# Design review: a nanobody against a Dickeya chrysanthemi EIIB domain

## The starting design

The starting design was a 121-residue nanobody (VHH) directed at the PTS EIIB type-1 domain of the PTS system beta-glucoside-specific EIIBCA component from Dickeya chrysanthemi. All structures and outcomes here were computed rather than measured, so they remain unverified predictions.

Target sequence: MNYETLASEIRDGVGGQENIISVIHCATRLRFKLRDNTNANADALKNNPGIIMVVESGGQFQVVVGNQVADVYQALLSLDGMARFS

Starting nanobody sequence: EVQLVESGGGLVQPGGSLTLSCAASGSTFSDYIMAWYRQAPGKKRELVAGISGDGTTNYMDSVKGRFTISRDNAKNSVYLQMNSLRAEDTAVYYCTAIEDYEGGTPAEFYWGQGTLVTVSS

The predicted pose of the binder on its target:
Amino acid sequence: MNYETLASEIRDGVGGQENIISVIHCATRLRFKLRDNTNANADALKNNPGIIMVVESGGQFQVVVGNQVADVYQALLSLDGMARFS
Amino acid sequence: EVQLVESGGGLVQPGGSLTLSCAASGSTFSDYIMAWYRQAPGKKRELVAGISGDGTTNYMDSVKGRFTISRDNAKNSVYLQMNSLRAEDTAVYYCTAIEDYEGGTPAEFYWGQGTLVTVSS
């Protein structure tokens, strides 16, 4: 599975790397802190077949990808300009 | 480990309705994200709808407005109500359970064996 495309779509969907303050992951979810949630395109993310759902909770913008989240996270950090979030 | 058994598939005319059920056993259901996937012949398996333990739902645009996912945590069951069925909805439908806990350990996906839905005149 090539997770690079999904990771790129997620980065763009959360408003690009300039909108990201931080990103971590848990067992199923990427957990973003965004500068401005209104810069995210939640509808595009929710319609992505690689994303099970999107949740805004606890000050986080969460993207649920399931058990491949670690691979998606590593692909995300490998995108241009994203290594700083490691 | 969780075992999942889907039921409710069958042959239906276009415009018709079906309700799929998925019974889970062997684990605590309320901590799982539940989802339905489908796979049409010759196509890749695709997400249809998902529901979290607290009831948050999501639907792919192709089914939004026609399908409703729901869960009954007391019965360890998830349902997919399918209305206004179309020929392109013909597929094997799979129930999946995804562990949703806070740790960094990779979550397990559990899959049912699938139930066939055929939409044909």

Residues are numbered sequentially along each chain, without an antibody numbering scheme.

The binder sat across two patches. At the first, CDR3 met the target's loops. Binder D100 formed a salt bridge with target R29 and a hydrogen bond with T28, while binder G103 made a backbone-to-backbone hydrogen bond with target A27. Binder Y101 rested against target A27, binder A107 against A27 and N67, and binder F109 against G66 and N67.

CDR2 and the framework covered the second patch. Binder N58 hydrogen-bonded to the backbone of target K46 and I52, and binder L47 and S52 lay against target I52 and M53, respectively. Binder M60 and D61 both touched target N47, with D61 adding hydrogen bonds.

## D100H

This mutation put histidine in place of the CDR3 aspartate that bonded to target T28 and R29. D100H was expected to weaken binding relative to the starting design, which remained the running best. The variant could not be placed reliably on the target. Histidine is bulkier and carries no negative charge, so it probably made a poor partner for the arginine.

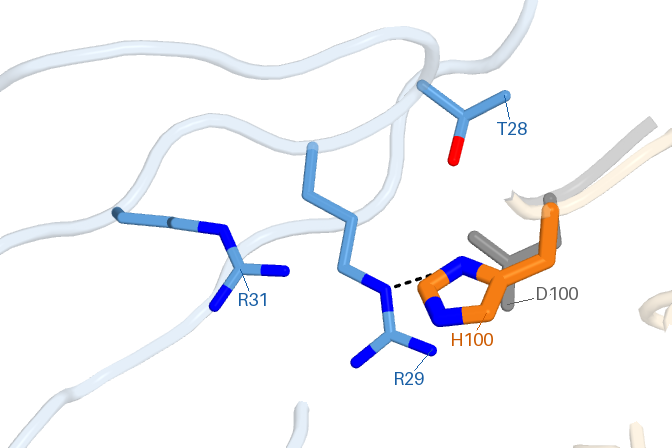
Binder mutation D100H near target T28, R29 and R31, with the old side chain in gray, the new one in orange and target residues in blue. Each close-up shows one of several predicted models, with close polar atoms joined by dashes; the discussion ignores those that don't recur across predictions.

## A107L

Binder A107, which lay against target A27 and N67, was enlarged to leucine. All told, the A107L variant was predicted to bind more weakly, and it was dropped. Its modelled position was too uncertain to give contacts. Alanine may let CDR3 approach these target loops more closely than a longer, branched side chain allows.

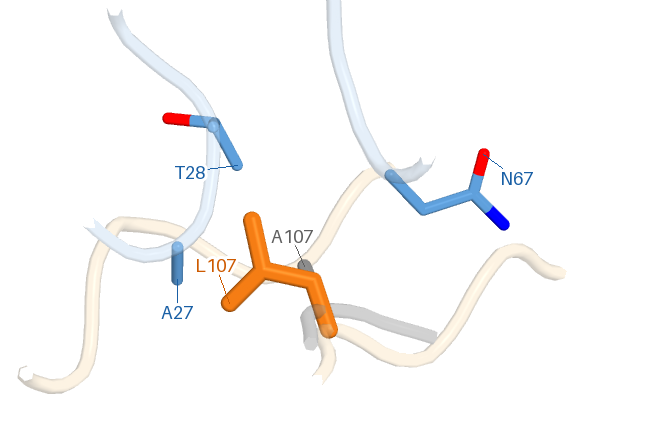
A107L laid onto the earlier design's pose, beside target A27, T28 and N67.

## I33L

In CDR1, binder I33 only grazed target T28, I52, M53 and V64, and it was exchanged for its isomer leucine. The computed call on I33L was worse, so isoleucine stayed. No dependable pose emerged, and the faint original contacts do not explain the result. Isoleucine's branching near the backbone might have helped it fit between the two patches.

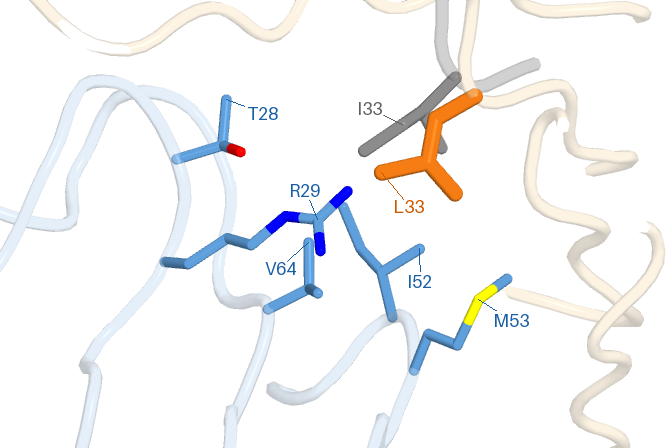
I33L with target T28, R29, I52, M53 and V64.

## G103L

Leucine replaced binder G103, whose backbone was hydrogen-bonded to that of target A27. For the G103L variant, binding was expected to be weaker than the running best's, and it was set aside. How it sat on the target was unresolved. Glycine can adopt backbone angles that strain other residues, and the loop may have needed that freedom to reach A27.

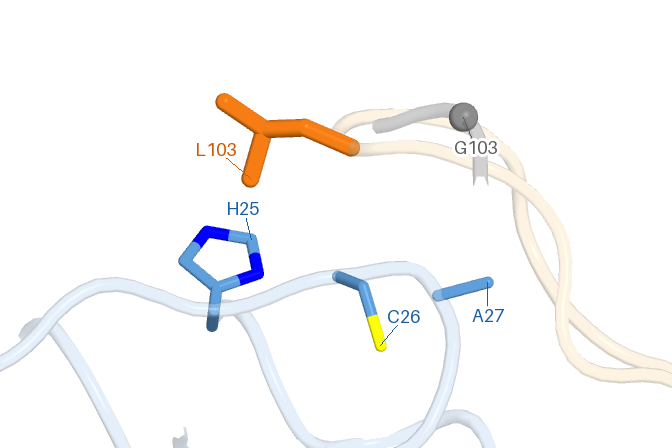
G103L with target H25, C26 and A27.

## G103F

The same binder glycine, the backbone partner of target A27, was changed to phenylalanine. Introducing G103F was predicted to lower binding, and glycine was retained. There was again no trustworthy pose. With both an aliphatic and an aromatic replacement faring worse, the position seemed to need flexibility or small size, although no small substitute was tried.

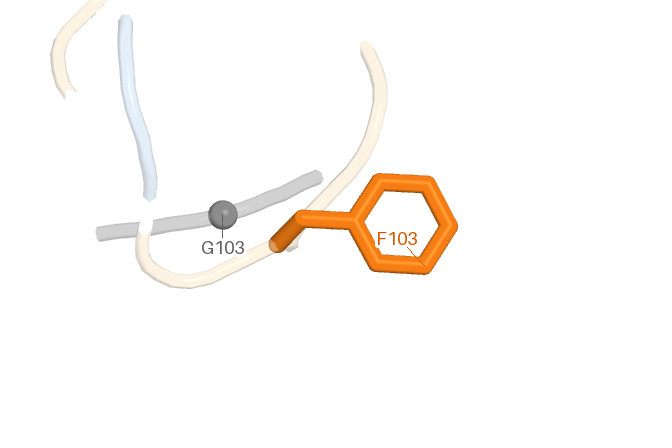
G103F, with no target residue close enough to be drawn.

## D100L

Binder D100, the partner of target T28 and R29, became leucine, which is similarly branched but nonpolar. With D100L in place, the binder appeared in the model to underperform the running best, and the mutation was discarded. Its contacts could not be assigned with confidence. Leucine's side chain forms neither salt bridges nor hydrogen bonds, suggesting that shape alone was not enough here.

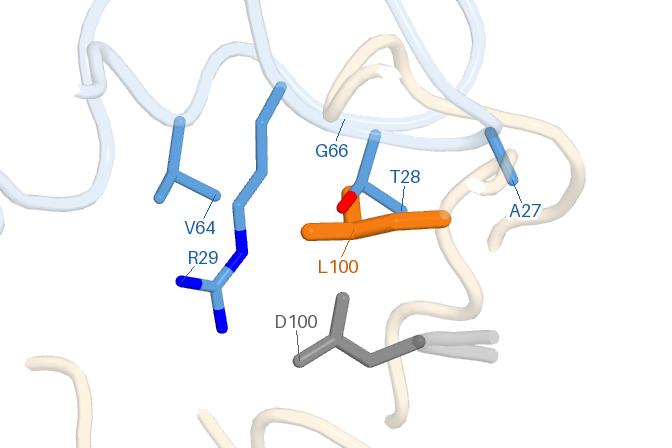
D100L laid onto the earlier design's pose, with target A27, T28, R29, V64 and G66.

## N58Y+A107L

This variant paired two mutations. Tyrosine replaced binder N58, which bonded to the backbone of target K46 and I52 and touched K46 and M53. Leucine replaced binder A107 beside target A27 and N67. N58Y+A107L was expected to weaken binding, and neither mutation was kept. The model gave no reliable arrangement for the complex. Because A107L had been unfavorable alone, the result said little about the tyrosine.

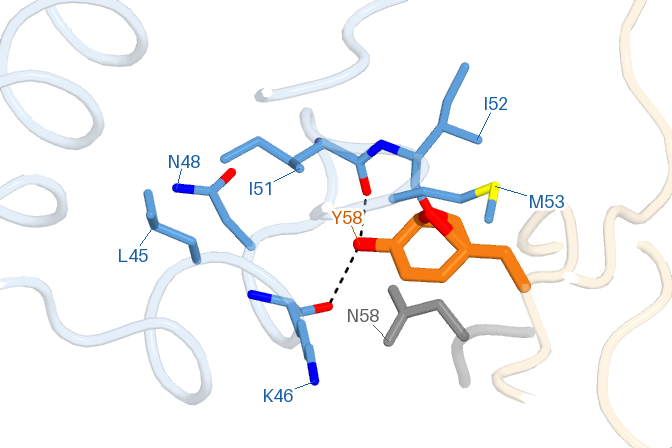
N58Y with target L45, K46, N48, I51, I52 and M53.

## F109W

Binder F109, the CDR3 aromatic resting on target G66 and N67, was enlarged to tryptophan. All told, the F109W variant was predicted to bind far more strongly, and it became the running best.

W109 kept both contacts and also reached target I52, while binder I98 gained packing against target G66. Glycine leaves its backbone exposed to a flat ring, and the broader indole probably covered that surface while extending to the hydrophobic isoleucine.

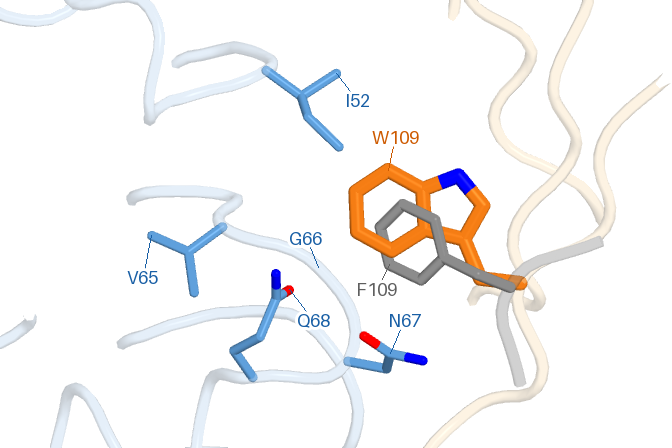
F109W with target I52, V65, G66, N67 and Q68.

## I98L

Binder I98, now in contact with target T28, G66 and N67, was changed to leucine. The computed call on I98L was better, and it was carried forward with F109W.

L98 still touched target T28 and G66, but its N67 contact dropped away, as did the hydrogen bond from binder D100 to target T28. These losses do not explain the gain, though leucine may have fitted more comfortably alongside the new tryptophan.

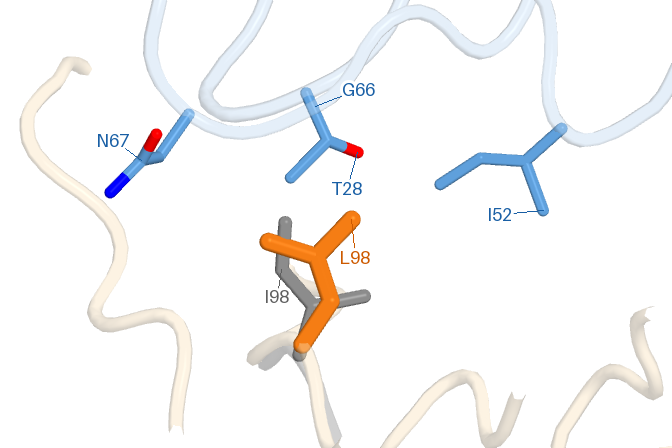
I98L with target T28, I52, G66 and N67.

## N58S

Serine shortened binder N58, which hydrogen-bonded to the backbone of target K46 and I52 and lay against K46 and M53. For the N58S variant, binding was expected to be far weaker than the running best's, so asparagine stayed.

S58 kept only the M53 contact. Binder M60 and D61 stopped packing against target N47, and D61 lost its backbone hydrogen bond to it. Binder T56 picked up target V55 and binder D100 regained its bond to target T28, apparently without compensating. Serine was probably too short to bridge the target backbone, loosening the neighboring framework as well.

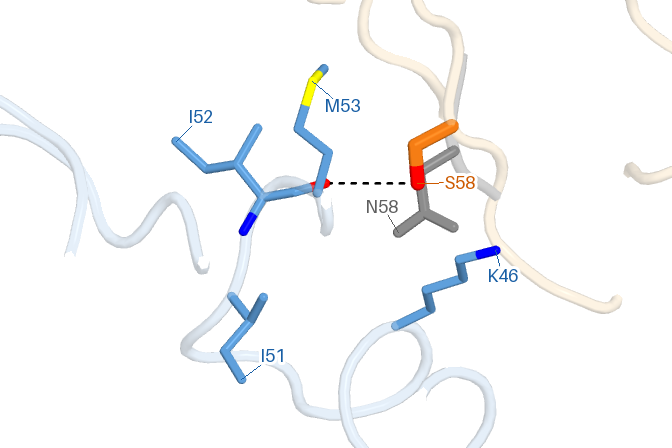
N58S with target K46, I51, I52 and M53.

## G104L

Binder G104, which only brushed target A27, was replaced by leucine. Introducing G104L was predicted to raise binding, and it joined the running best. The new side chain settled against target H25 and C26, probably burying surface that glycine had left uncovered. Unlike its neighbor G103, this glycine had made no hydrogen bond to the target, which may have left it freer to change.

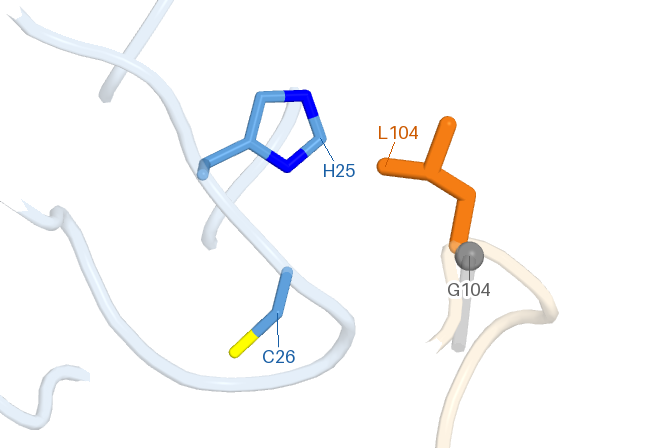
G104L with target H25 and C26.

## W109R

Arginine replaced binder W109, which spanned target I52, G66 and N67. With W109R in place, the modelled binder appeared to underperform the running best, and tryptophan was retained.

R109 made only glancing contact with target I52 and N67, and a hydrogen bond that the backbone of binder A107 had by then formed with N67 disappeared. A flexible, charged chain was probably a poor substitute for a broad ring on this uncharged surface.

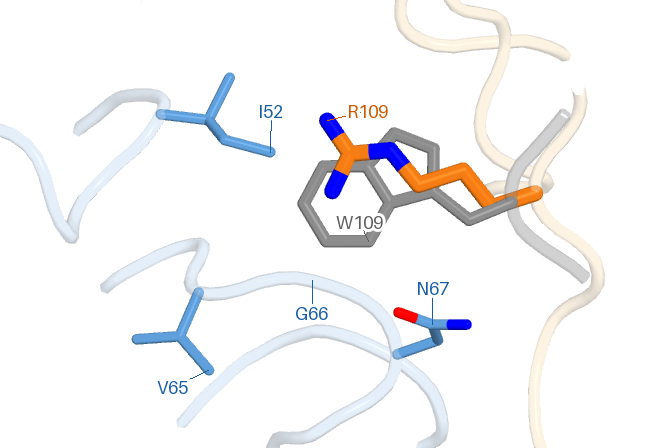
W109R with target I52, V65, G66 and N67.

## A107L revisited

Leucine was tried again at binder A107, whose contact was now the backbone hydrogen bond to target N67. In this setting A107L was expected to weaken binding greatly, and it was not kept. L107 leaned on target A27, but the bond to N67 was gone. The extra bulk probably displaced the backbone, trading a well-placed polar contact for less useful packing.

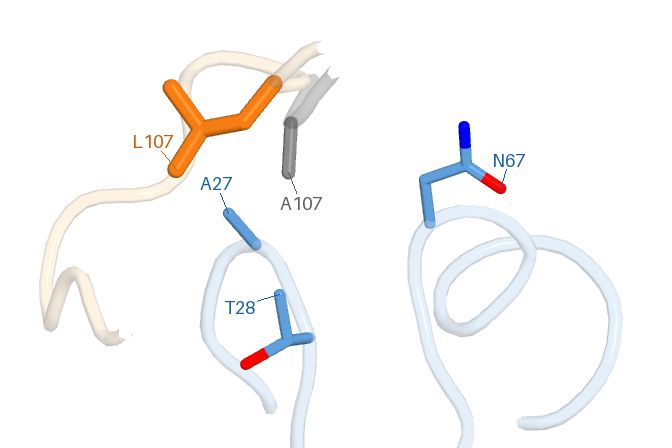
A107L with target A27, T28 and N67.

## D100S

Binder D100, still salt-bridged to target R29, was reduced to serine. All told, the D100S variant was predicted to bind far more weakly, and aspartate stayed.

S100 scarcely reached target T28 and R29. At the other patch, target N47 lost its packing with binder M60 and D61 and its hydrogen bond to the D61 backbone. A new salt bridge between binder E102 and target R31 did not offset the losses. As with histidine and leucine, the likeliest cause was the missing negative charge beside R29.

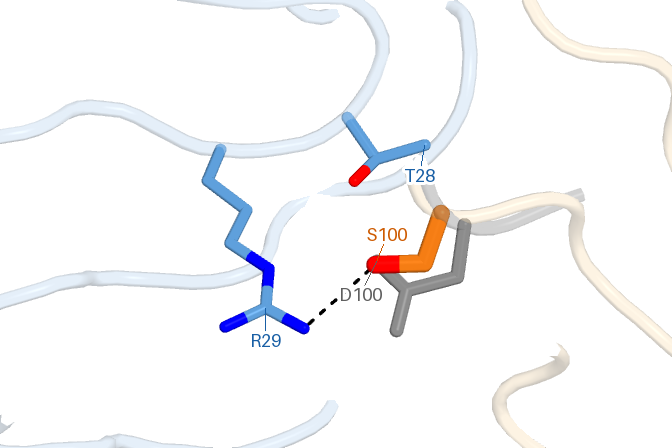
D100S with target T28 and R29.

## E102Y+T105V

Two lightly engaged CDR3 residues changed together: E102, near target C26 and R31, became tyrosine, and T105, near target A27, became valine. The computed call on E102Y+T105V was no real difference, and the running best stood.

Y102 lay against target R31, V105 remained peripheral, and binder L98 picked up target N67. Both positions seemed tolerant, although opposing effects could have cancelled.

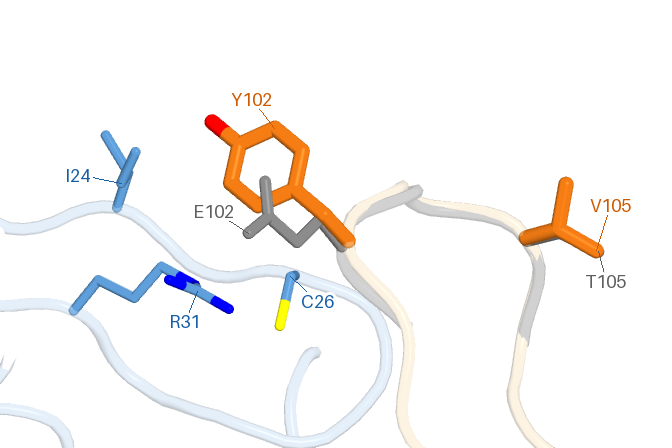
E102Y+T105V with target I24, C26 and R31.

## G50K+D100N

Lysine replaced binder G50, a CDR2 residue that skimmed target I52 and M53, while asparagine replaced binder D100 opposite target R29. For the G50K+D100N variant, binding was expected to be far weaker than the running best's, and both mutations were dropped.

No convincing pose was obtained. Asparagine removed the charge needed for the salt bridge, and lysine may have crowded a hydrophobic patch, but their effects could not be separated.

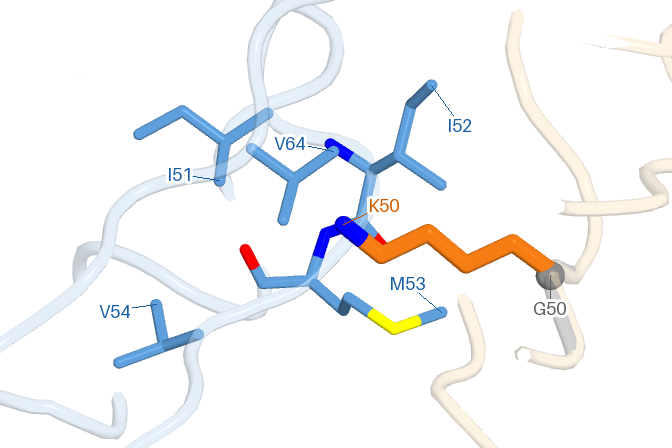
G50K laid onto the earlier design's pose, with target I51, I52, M53, V54 and V64.

## F29I+Y59L

Binder F29 in CDR1, which had no consistent target contact, became isoleucine. Binder Y59 in CDR2, which grazed target K46, became leucine. Introducing F29I+Y59L was predicted to raise binding, and the pair was carried forward.

Neither new residue held a steady contact with the target, so the interface offers no direct explanation. An effect on how the binder's loops were supported is possible, and neither mutation can be credited alone.

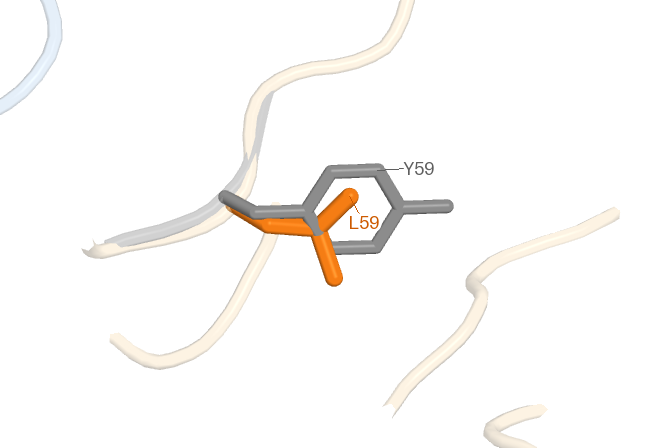
Y59L, with no target residue near enough to be drawn.

## Y101L

Binder Y101, which rested on target A27, was changed to leucine. With Y101L in place, the modelled binder appeared to match the running best, and the mutation was not adopted. L101 kept the A27 contact, and binder E102 gained a salt bridge with target R31. Covering an alanine probably required only a nonpolar surface, though the new bridge could have masked a small loss.

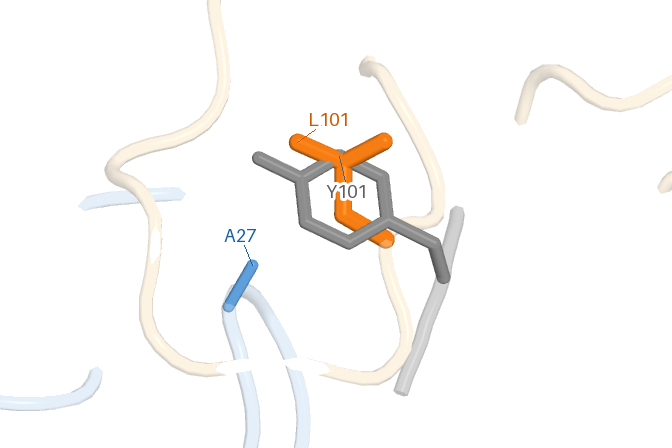
Y101L with target A27.

## The final design

The best design overall carried F29I+Y59L+I98L+G104L+F109W and was predicted to bind far better than the starting design.

Final nanobody sequence: EVQLVESGGGLVQPGGSLTLSCAASGSTISDYIMAWYRQAPGKKRELVAGISGDGTTNLMDSVKGRFTISRDNAKNSVYLQMNSLRAEDTAVYYCTALEDYEGLTPAEWYWGQGTLVTVSS

Its interface was modelled with confidence. Binder S52, N58, M60 and D61 held the patch formed by target K46, N47, I52 and M53. CDR3 covered the target from H25 to R29 along with G66 and N67, with binder L98 touching T28, G66 and N67 and binder W109 reaching across to I52.

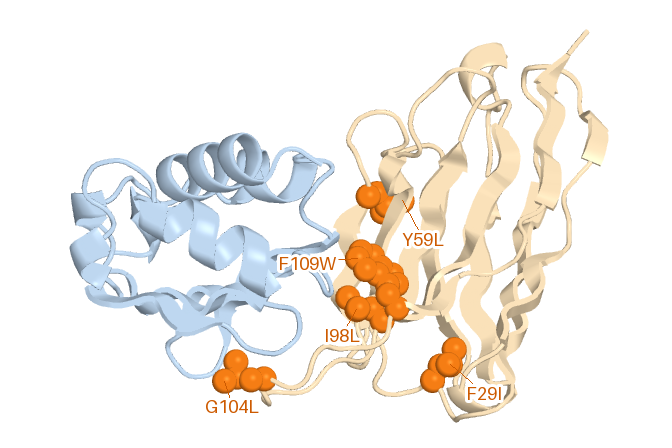
The whole final complex, with the target in pale blue, the binder in pale orange and side chains that differ from the start as orange spheres.

## What this target wants from a binder

The predictions favored two polar anchors: aspartate at binder position 100 to pair with target R29, and asparagine at binder position 58 to bond with the backbone of target K46 and I52. Serine at either position also cost framework contacts with target N47.

Around these anchors, they favored well-placed hydrophobic side chains on the binder: tryptophan at 109 over target I52, G66 and N67, leucine at 98 against target T28 and G66, and leucine at 104 against target H25 and C26. Binder I33 was preferred to leucine, and binder I29 and L59 were favored as a pair for unclear reasons. Binder positions 101, 102 and 105 accepted the mutations tried without a net gain.

The predictions argued against removing the binder's charge at 100, shortening its side chain at 58 or putting arginine at 109. They also disfavored bulk where the CDR3 backbone itself bonded to the target, preferring glycine at 103 opposite target A27 and alanine at 107 opposite target N67.